Changing an antibody Fv against the peptidoglycan transglycosylase RlpA

The target is the endolytic peptidoglycan transglycosylase RlpA from Pseudomonadota: MHWTGWLASGLALTCGIASADAATQGPKRFSGIAAFYDTNYAGRTASGERYDPNKFTAAHRTLPFGTRLRVVDTRTKRSVVVVINDRGPFTKGRVIDLSLAAAKALRMTTRGLIKVTAIEQPAAFTTAAKPQAR

The starting Fv is: VH: DVQLKQSGPGLVQPSQSLSITCTVSGFSITSGGYHWVRQSPGKGLEWLGVIWGADYKIYNAAFISRLTISKDNSKSQVFFKMNSLQANDTGIYYCGRDINGRPIDYWGQGTSVTVSS VL: DIQMTQTTSSLSASLGDRVTISCRASQDILDAVNWYQQKPDGTVKLLIYYTDDLHSGVPSRFSGSGSGTDYSLTISNLEQEDIATYFCQQGSSSLRTFGGGTKLEIK

Here is the predicted structure of the unmutated complex.
Amino acid sequence: MHWTGWLASGLALTCGIASADAATQGPKRFSGIAAFYDTNYAGRTASGERYDPNKFTAAHRTLPFGTRLRVVDTRTKRSVVVVINDRGPFTKGRVIDLSLAAAKALRMTTRGLIKVTAIEQPAAFTTAAKPQAR
Amino acid sequence: DVQLKQSGPGLVQPSQSLSITCTVSGFSITSGGYHWVRQSPGKGLEWLGVIWGADYKIYNAAFISRLTISKDNSKSQVFFKMNSLQANDTGIYYCGRDINGRPIDYWGQGTSVTVSS
Amino acid sequence: DIQMTQTTSSLSASLGDRVTISCRASQDILDAVNWYQQKPDGTVKLLIYYTDDLHSGVPSRFSGSGSGTDYSLTISNLEQEDIATYFCQQGSSSLRTFGGGTKLEIK
Repeated sequence: MHWTGWLASGLALTCGIASADAATQGPKRFSGIAAFYDTNYAGRTASGERYDPNKFTAAHRTLPFGTRLRVVDTRTKRSVVVVINDRGPFTKGRVIDLSLAAAKALRMTTRGLIKVTAIEQPAAFTTAAKPQAR
Repeated sequence: DVQLKQSGPGLVQPSQSLSITCTVSGFSITSGGYHWVRQSPGKGLEWLGVIWGADYKIYNAAFISRLTISKDNSKSQVFFKMNSLQANDTGIYYCGRDINGRPIDYWGQGTSVTVSS
Repeated sequence: DIQMTQTTSSLSASLGDRVTISCRASQDILDAVNWYQQKPDGTVKLLIYYTDDLHSGVPSRFSGSGSGTDYSLTISNLEQEDIATYFCQQGSSSLRTFGGGTKLEIK
């Protein structure tokens, strides 16, 4: 048996299995008004991390910390993936507050408040690469 | 108590620069944003720009070529500098703080600026 | 830019009156309207933010309402200290814009 190696990451990636129920349990989504952080980026988020304006993070009222969301601007169709690490916003109609980096990626910092759709992203889909043991 | 105290000259010659310092007390300057707004008889209240705690800035496009907003966190001071003043720049210049996505919740006392012709 | 229009530039009312000041935006501002009071000496204070939220320390006789493009500030039981100019301002865009102001006087 011969090993012909690519540089393989030694990580076995988890397979994201869409079950037979995937059509009935499609990704969670919600819509509403998004803003970005302009007042709290020197402090700690509710997850205990320091707010980092250069990371793609967001605040949500109830989603678990570590949840990944694709946030889509409904007008421009630009999108960004953020990780929930904070709580809020608590203003009516506002559903998510984005980090500064996420807001810049959406090119929305001048527009301020925007309408978005947020789509929960699954854990990474992977087929475990079996190294060719040779 | 939160206070924004402004300092700077009130009389400016045409084509000169205006500098105003806004000193913040009672709150951390690194929280929120600091806005500059002027009031003139011909244009009412006019927003000029903002600087946030991470030093991100947005300027009114009409002023971007001659306006600089900056701050010194260790001194709790926000700085406003506008070049090439003309008579229509006469007015009252305010600094103001926003907090937690709220609008300007505290205003400085205003700096009356006259640009003599 | 989002234009904010206050069509009433001045009004007079009696002590104890209920006064309503209107403000119209040139587009939907997603309820992000704020109201400021400017006293005759030039002092400016926030009254109402995000349509109807009362700022800390503001008397409960002040209230706000509206949606979409149409908003209002109401002062119930008008008092002498309420002599001021009242400005609306949109905070939907990062580029803030203000209404022209409504000067309130007591008869």

All structures here are computed, and whether a change helps or hurts binding is a prediction that no measurement has checked. Numbering is sequential along each chain. Antibody residues are marked heavy or light, and all others belong to the target.

At the start, heavy Trp52 rests on Phe36 and Asp38, while heavy Tyr56 spans Leu100, Lys104 and Thr109. CDR-H3 hydrogen bonds to Asp38 and Thr39, although heavy Asp98 sits near the like charge of Asp38. Light Ser92, Ser93 and Ser94 hydrogen bond to the backbone of the loop from Thr109 to Leu113. Light Leu30 lies against Leu113 and Lys115, and CDR-L2 meets Thr91 and Lys92. Each mutant is built on the best design so far, the incumbent, and compared with it.

The first mutant has serine in place of heavy Gly33, which grazes Asp38, and valine in place of heavy Ala54, which has no steady contact. The pair is computed to be favorable and is kept. The serine still only grazes Asp38, but the valine reaches Tyr41, so added nonpolar contact is a plausible reason.

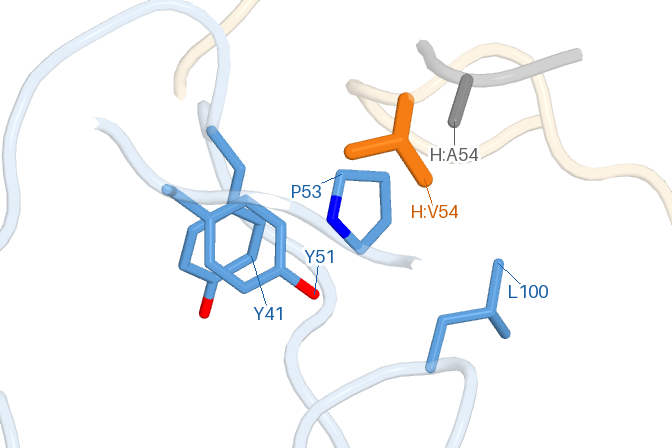
Valine in place of heavy Ala54, with target Tyr41, Tyr51, Pro53 and Leu100; the old side chain is gray, the new one orange and the target's residues blue. Only one of the repeated predictions is pictured each time, with dashes for its possible hydrogen bonds; the discussion ignores those that don't recur across predictions.

Next, isoleucine goes in place of heavy Thr30, which brushes Thr39 and Asn40, and proline in place of light Ser93, which hydrogen bonds to the Thr110 backbone. The result is computed to be strongly unfavorable. No reliable pose emerges, so the cause is uncertain, though proline lacks the hydroxyl and may distort CDR-L3.

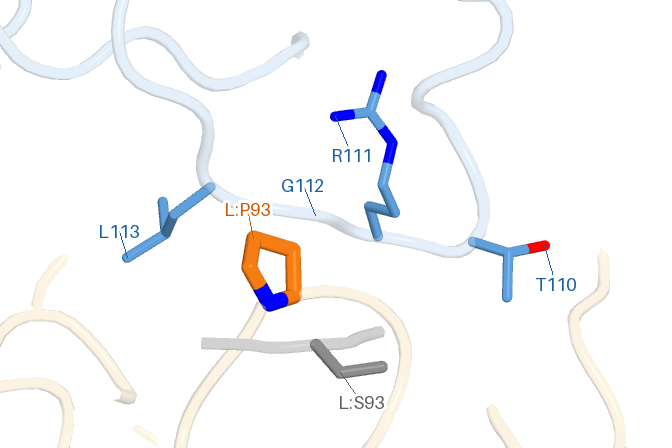
Proline in place of light Ser93, laid onto the earlier design's pose, with target Thr110, Arg111, Gly112 and Leu113.

A light-chain mutant has threonine in place of light Tyr50, alanine in place of light Ser92 and isoleucine in place of light Leu95. The old residues touch Thr91, the Leu113 backbone and Thr110, respectively. This set is computed to be favorable and joins the incumbent. Those contacts all persist, and heavy Gly101 gains a backbone hydrogen bond to Arg94. The fit may be subtly better, but no single change can be credited.

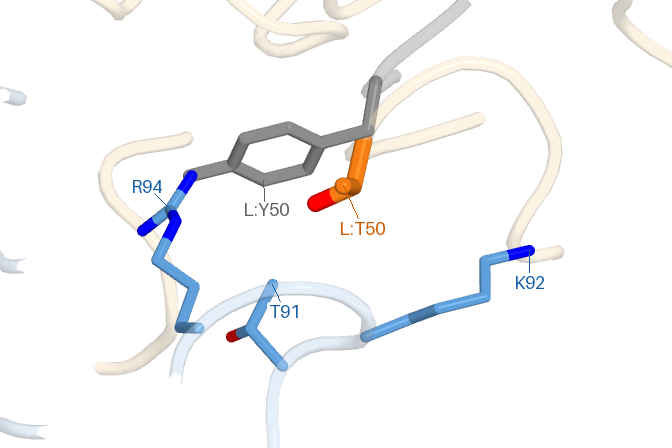
Threonine in place of light Tyr50, with target Thr91, Lys92 and Arg94.

In CDR-H2, phenylalanine goes in place of heavy Trp52, which lies on Phe36 and Asp38, and glutamate in place of heavy Tyr56, which covers Leu100, Lys104 and Thr109. Together they are computed to be unfavorable. Phenylalanine keeps the old partners, while glutamate forms a salt bridge with Lys104 but gives up Leu100 and Thr109. An exposed charge pair may be poor compensation for a broad ring.

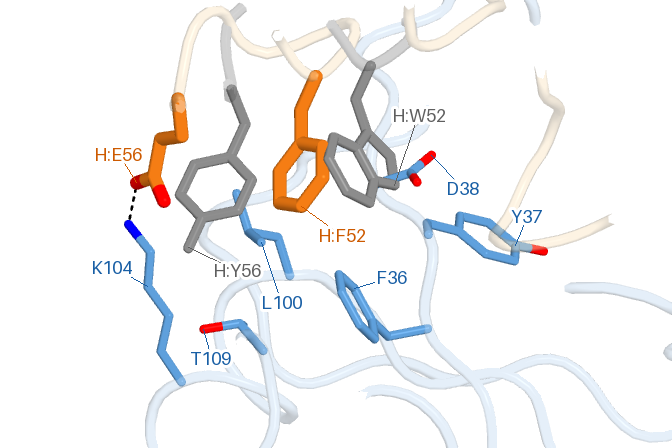
Glutamate in place of heavy Tyr56 and phenylalanine in place of heavy Trp52, with target Phe36, Asp38, Leu100, Lys104 and Thr109.

Another mutant has valine in place of heavy Ile58, at the edge of Thr109, and threonine in place of light Asp52, the salt-bridge partner of Lys92. It is computed to be unfavorable. Valine makes no steady contact and threonine only skims Lys92, so the missing charge is the likelier cause.

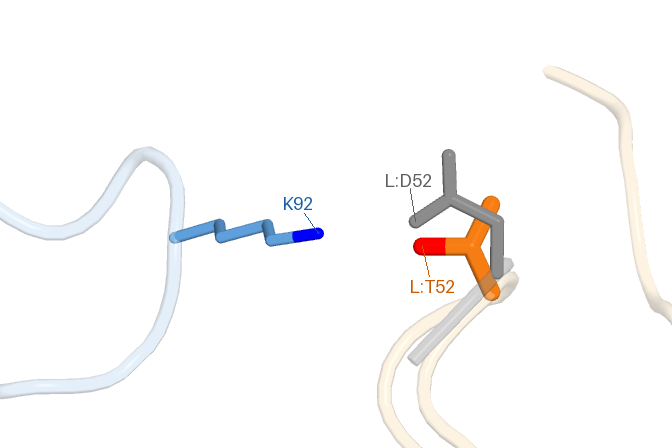
Threonine in place of light Asp52, with target Lys92.

Tyrosine then goes in place of heavy Arg102, which rests on Leu113, and glutamine in place of light Ser94, which hydrogen bonds to the Thr109 and Thr110 backbone. By a wide margin, this is computed to be unfavorable. The pose is too uncertain to read, although either new side chain might fit its site poorly.

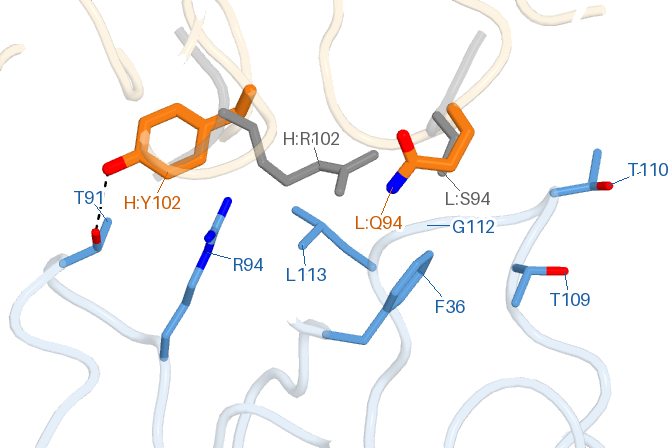
Glutamine in place of light Ser94 and tyrosine in place of heavy Arg102, with target Phe36, Arg94, Thr109, Thr110 and Leu113.

The next mutant puts tryptophan in place of heavy Arg102, serine in place of light Ala92 and asparagine in place of light Ile95. The first two old residues meet Leu113, and the third meets Thr110. The combination is computed to be unfavorable. Serine keeps the backbone bond, but tryptophan leaves Leu113 to graze Thr91 and Arg94, and asparagine loses Thr110. Heavy Tyr56 also loses Thr109, suggesting a looser hold on this loop.

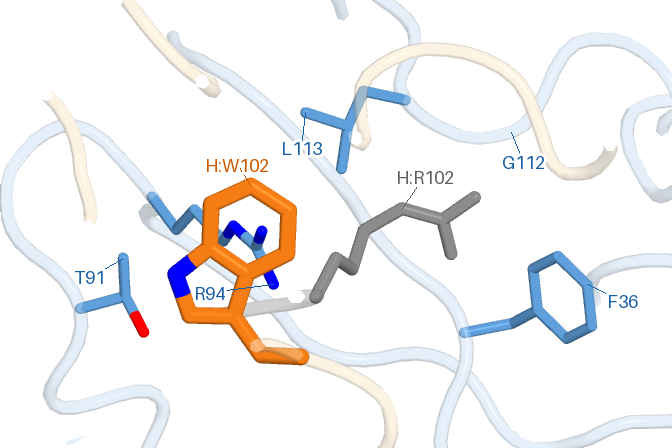
Tryptophan in place of heavy Arg102, with target Phe36, Thr91, Arg94, Gly112 and Leu113.

Asparagine in place of heavy Gly32, which skims Asp38, comes with leucine in place of heavy Arg102, on Leu113, and tyrosine in place of light Ser93, bonded to Thr110. The effect is computed to be strongly unfavorable. Asparagine adds no contact, leucine turns to Thr91, and tyrosine lies on Arg111 and bonds to it backbone to backbone. These new contacts apparently do not make up for the old ones.

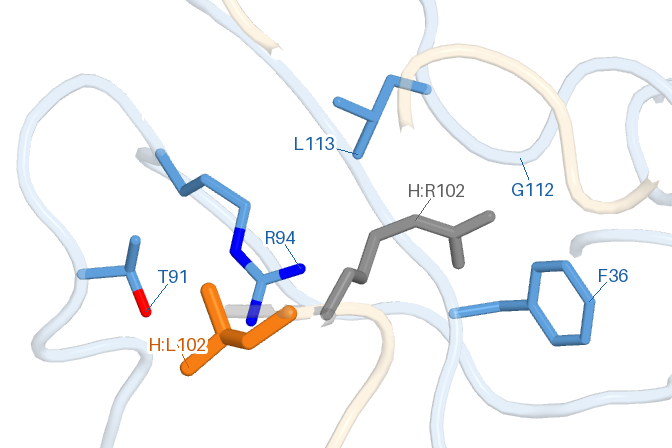
Leucine in place of heavy Arg102, with target Phe36, Thr91, Arg94, Gly112 and Leu113.

Isoleucine goes in place of heavy Tyr56, the ring across Leu100, Lys104 and Thr109, and tryptophan in place of light Gly91, which is in faint contact with Leu113. This pairing is computed to be very unfavorable. Isoleucine hardly reaches Leu100 and Lys104. Tryptophan settles against Arg94 and Leu113, while heavy Gly101 and heavy Arg102 lose those same partners, so it may be crowding out CDR-H3.

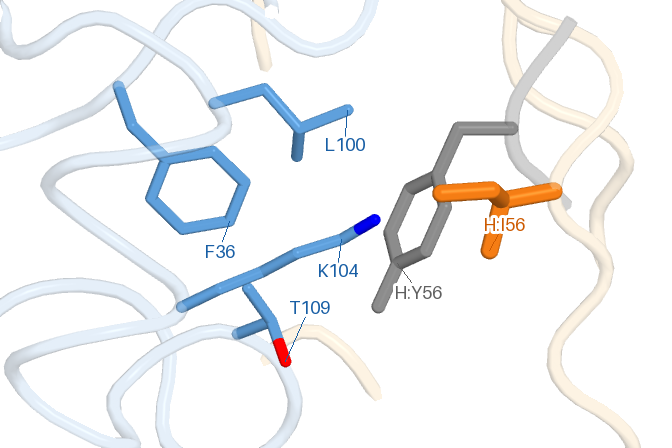
Isoleucine in place of heavy Tyr56, with target Phe36, Leu100, Lys104 and Thr109.

Phenylalanine in place of heavy Gly32 is paired with aspartate in place of heavy Gly53. Both glycines lie at the fringe of Asp38, the latter also near Tyr41. The mutant is computed to be unfavorable. The new side chains only brush Thr39 and Asn40, respectively, while heavy Tyr56 loses Leu100 and heavy Arg102 loses Leu113. The loops may need glycine's small size or flexibility.

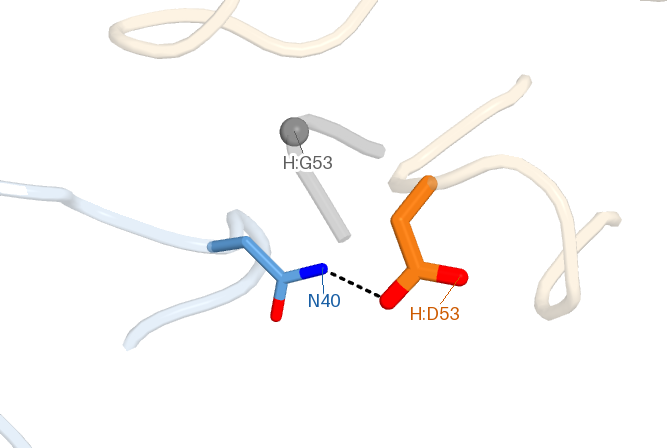
Aspartate in place of heavy Gly53, with the old binder laid onto the new pose and target Asn40 drawn.

On the light chain, tryptophan goes in place of light Asp52, paired with Lys92, and glutamine in place of light Ala92, bonded to the Leu113 backbone. The outcome is computed to be strongly unfavorable. Glutamine adds hydrogen bonds to the Arg111 and Leu113 backbone, and tryptophan lies against Lys92. However, the salt bridge is gone, as is that of neighboring light Asp53, which again suggests that Lys92 prefers acidic partners.

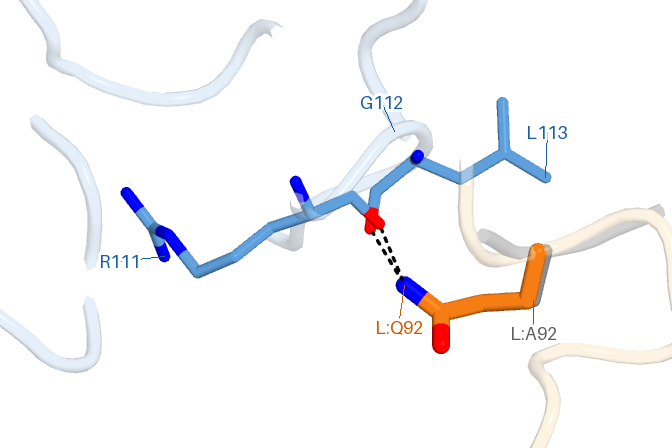
Glutamine in place of light Ala92, with target Arg111, Gly112 and Leu113.

A further mutant has glycine in place of heavy Ser31, which skims Thr39, Asn40 and Tyr41, and valine in place of light Ser94, bonded to Thr109 and Thr110. It is computed to be unfavorable. Glycine grazes only Thr39. Valine holds on to Thr110 and reaches Phe36 but has no hydroxyl for the Thr109 backbone, a plausible cost.

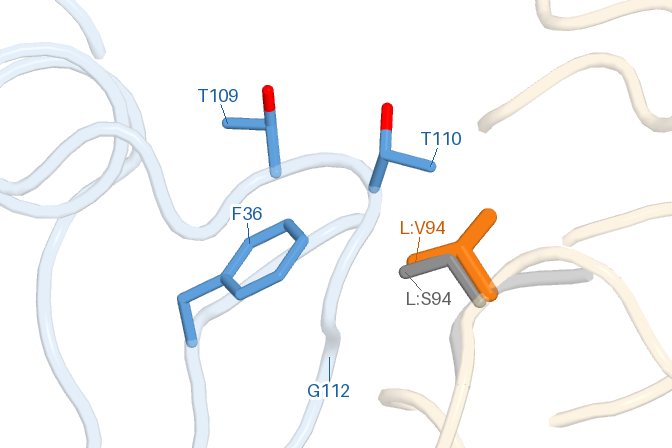
Valine in place of light Ser94, with target Phe36, Thr109, Thr110 and Gly112.

Alanine goes in place of heavy Gly101, threonine in place of light Asp53 and histidine in place of light Ser94. The old residues bond to Arg94, to Lys92, and to Thr109 and Thr110, respectively. A large shift is computed, and it is unfavorable. The bonds to Arg94, Lys92 and Thr109 disappear, histidine leans on Phe36 and Asp38, and heavy Tyr56 slips off Leu100 and Lys104. The losses probably add up.

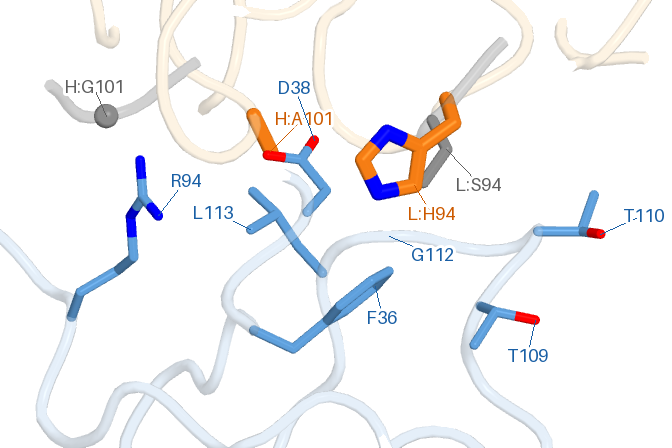
Histidine in place of light Ser94 and alanine in place of heavy Gly101, with target Phe36, Asp38, Arg94, Thr109 and Thr110.

Asparagine in place of heavy Pro103, which has no steady contact, accompanies phenylalanine in place of light Leu30, which lies on Leu113 and Lys115. This mutant is computed to be favorable and becomes the incumbent. Phenylalanine keeps both partners and extends to Ile33, although elsewhere heavy Tyr56 loses Thr109. Wider nonpolar coverage is a likely reason, but the asparagine, still out of contact, could act through the shape of CDR-H3.

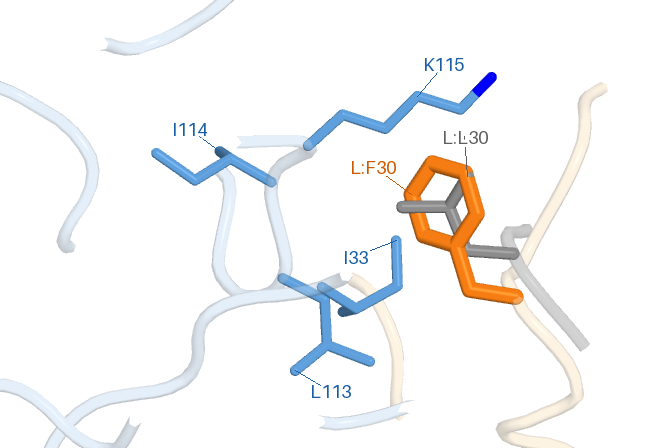
Phenylalanine in place of light Leu30, with target Ile33, Leu113, Ile114 and Lys115.

That incumbent is the best design overall: VH: DVQLKQSGPGLVQPSQSLSITCTVSGFSITSGSYHWVRQSPGKGLEWLGVIWGVDYKIYNAAFISRLTISKDNSKSQVFFKMNSLQANDTGIYYCGRDINGRNIDYWGQGTSVTVSS VL: DIQMTQTTSSLSASLGDRVTISCRASQDIFDAVNWYQQKPDGTVKLLIYTTDDLHSGVPSRFSGSGSGTDYSLTISNLEQEDIATYFCQQGASSIRTFGGGTKLEIK

It carries heavy Ser33, Val54 and Asn103, and light Phe30, Thr50, Ala92 and Ile95. Against the start it is computed to be strongly favorable, and its interface is predicted with confidence.

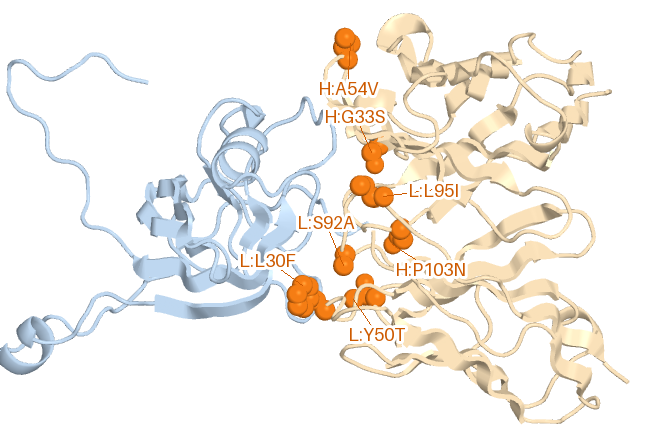
The whole final complex, with the target pale blue, the binder pale orange and the side chains that differ from the start as orange spheres.

Because the changes came in groups, preferences at single positions remain inferences. The predictions favor small hydroxyl side chains at light 93 and 94 for the backbone of Thr109 and Thr110, with a small residue at light 92 and a nonpolar one at light 95. They favor aromatic rings at light 30 over Ile33, Leu113 and Lys115, at heavy 52 over Phe36 and Asp38, and at heavy 56 over Leu100 and Lys104. Charge is best matched by aspartates at light 52 and 53 for Lys92, and by arginine at heavy 102, which in the final model rests on Leu113 and pairs with Asp38.

The predictions argue against trading these charges for neutral side chains, putting proline or bulky residues at light 91 to 94, and enlarging the glycines at heavy 32, 53 and 101. They favor added nonpolar contact where the salt bridges and the hold on the Thr109 to Leu113 backbone stay intact.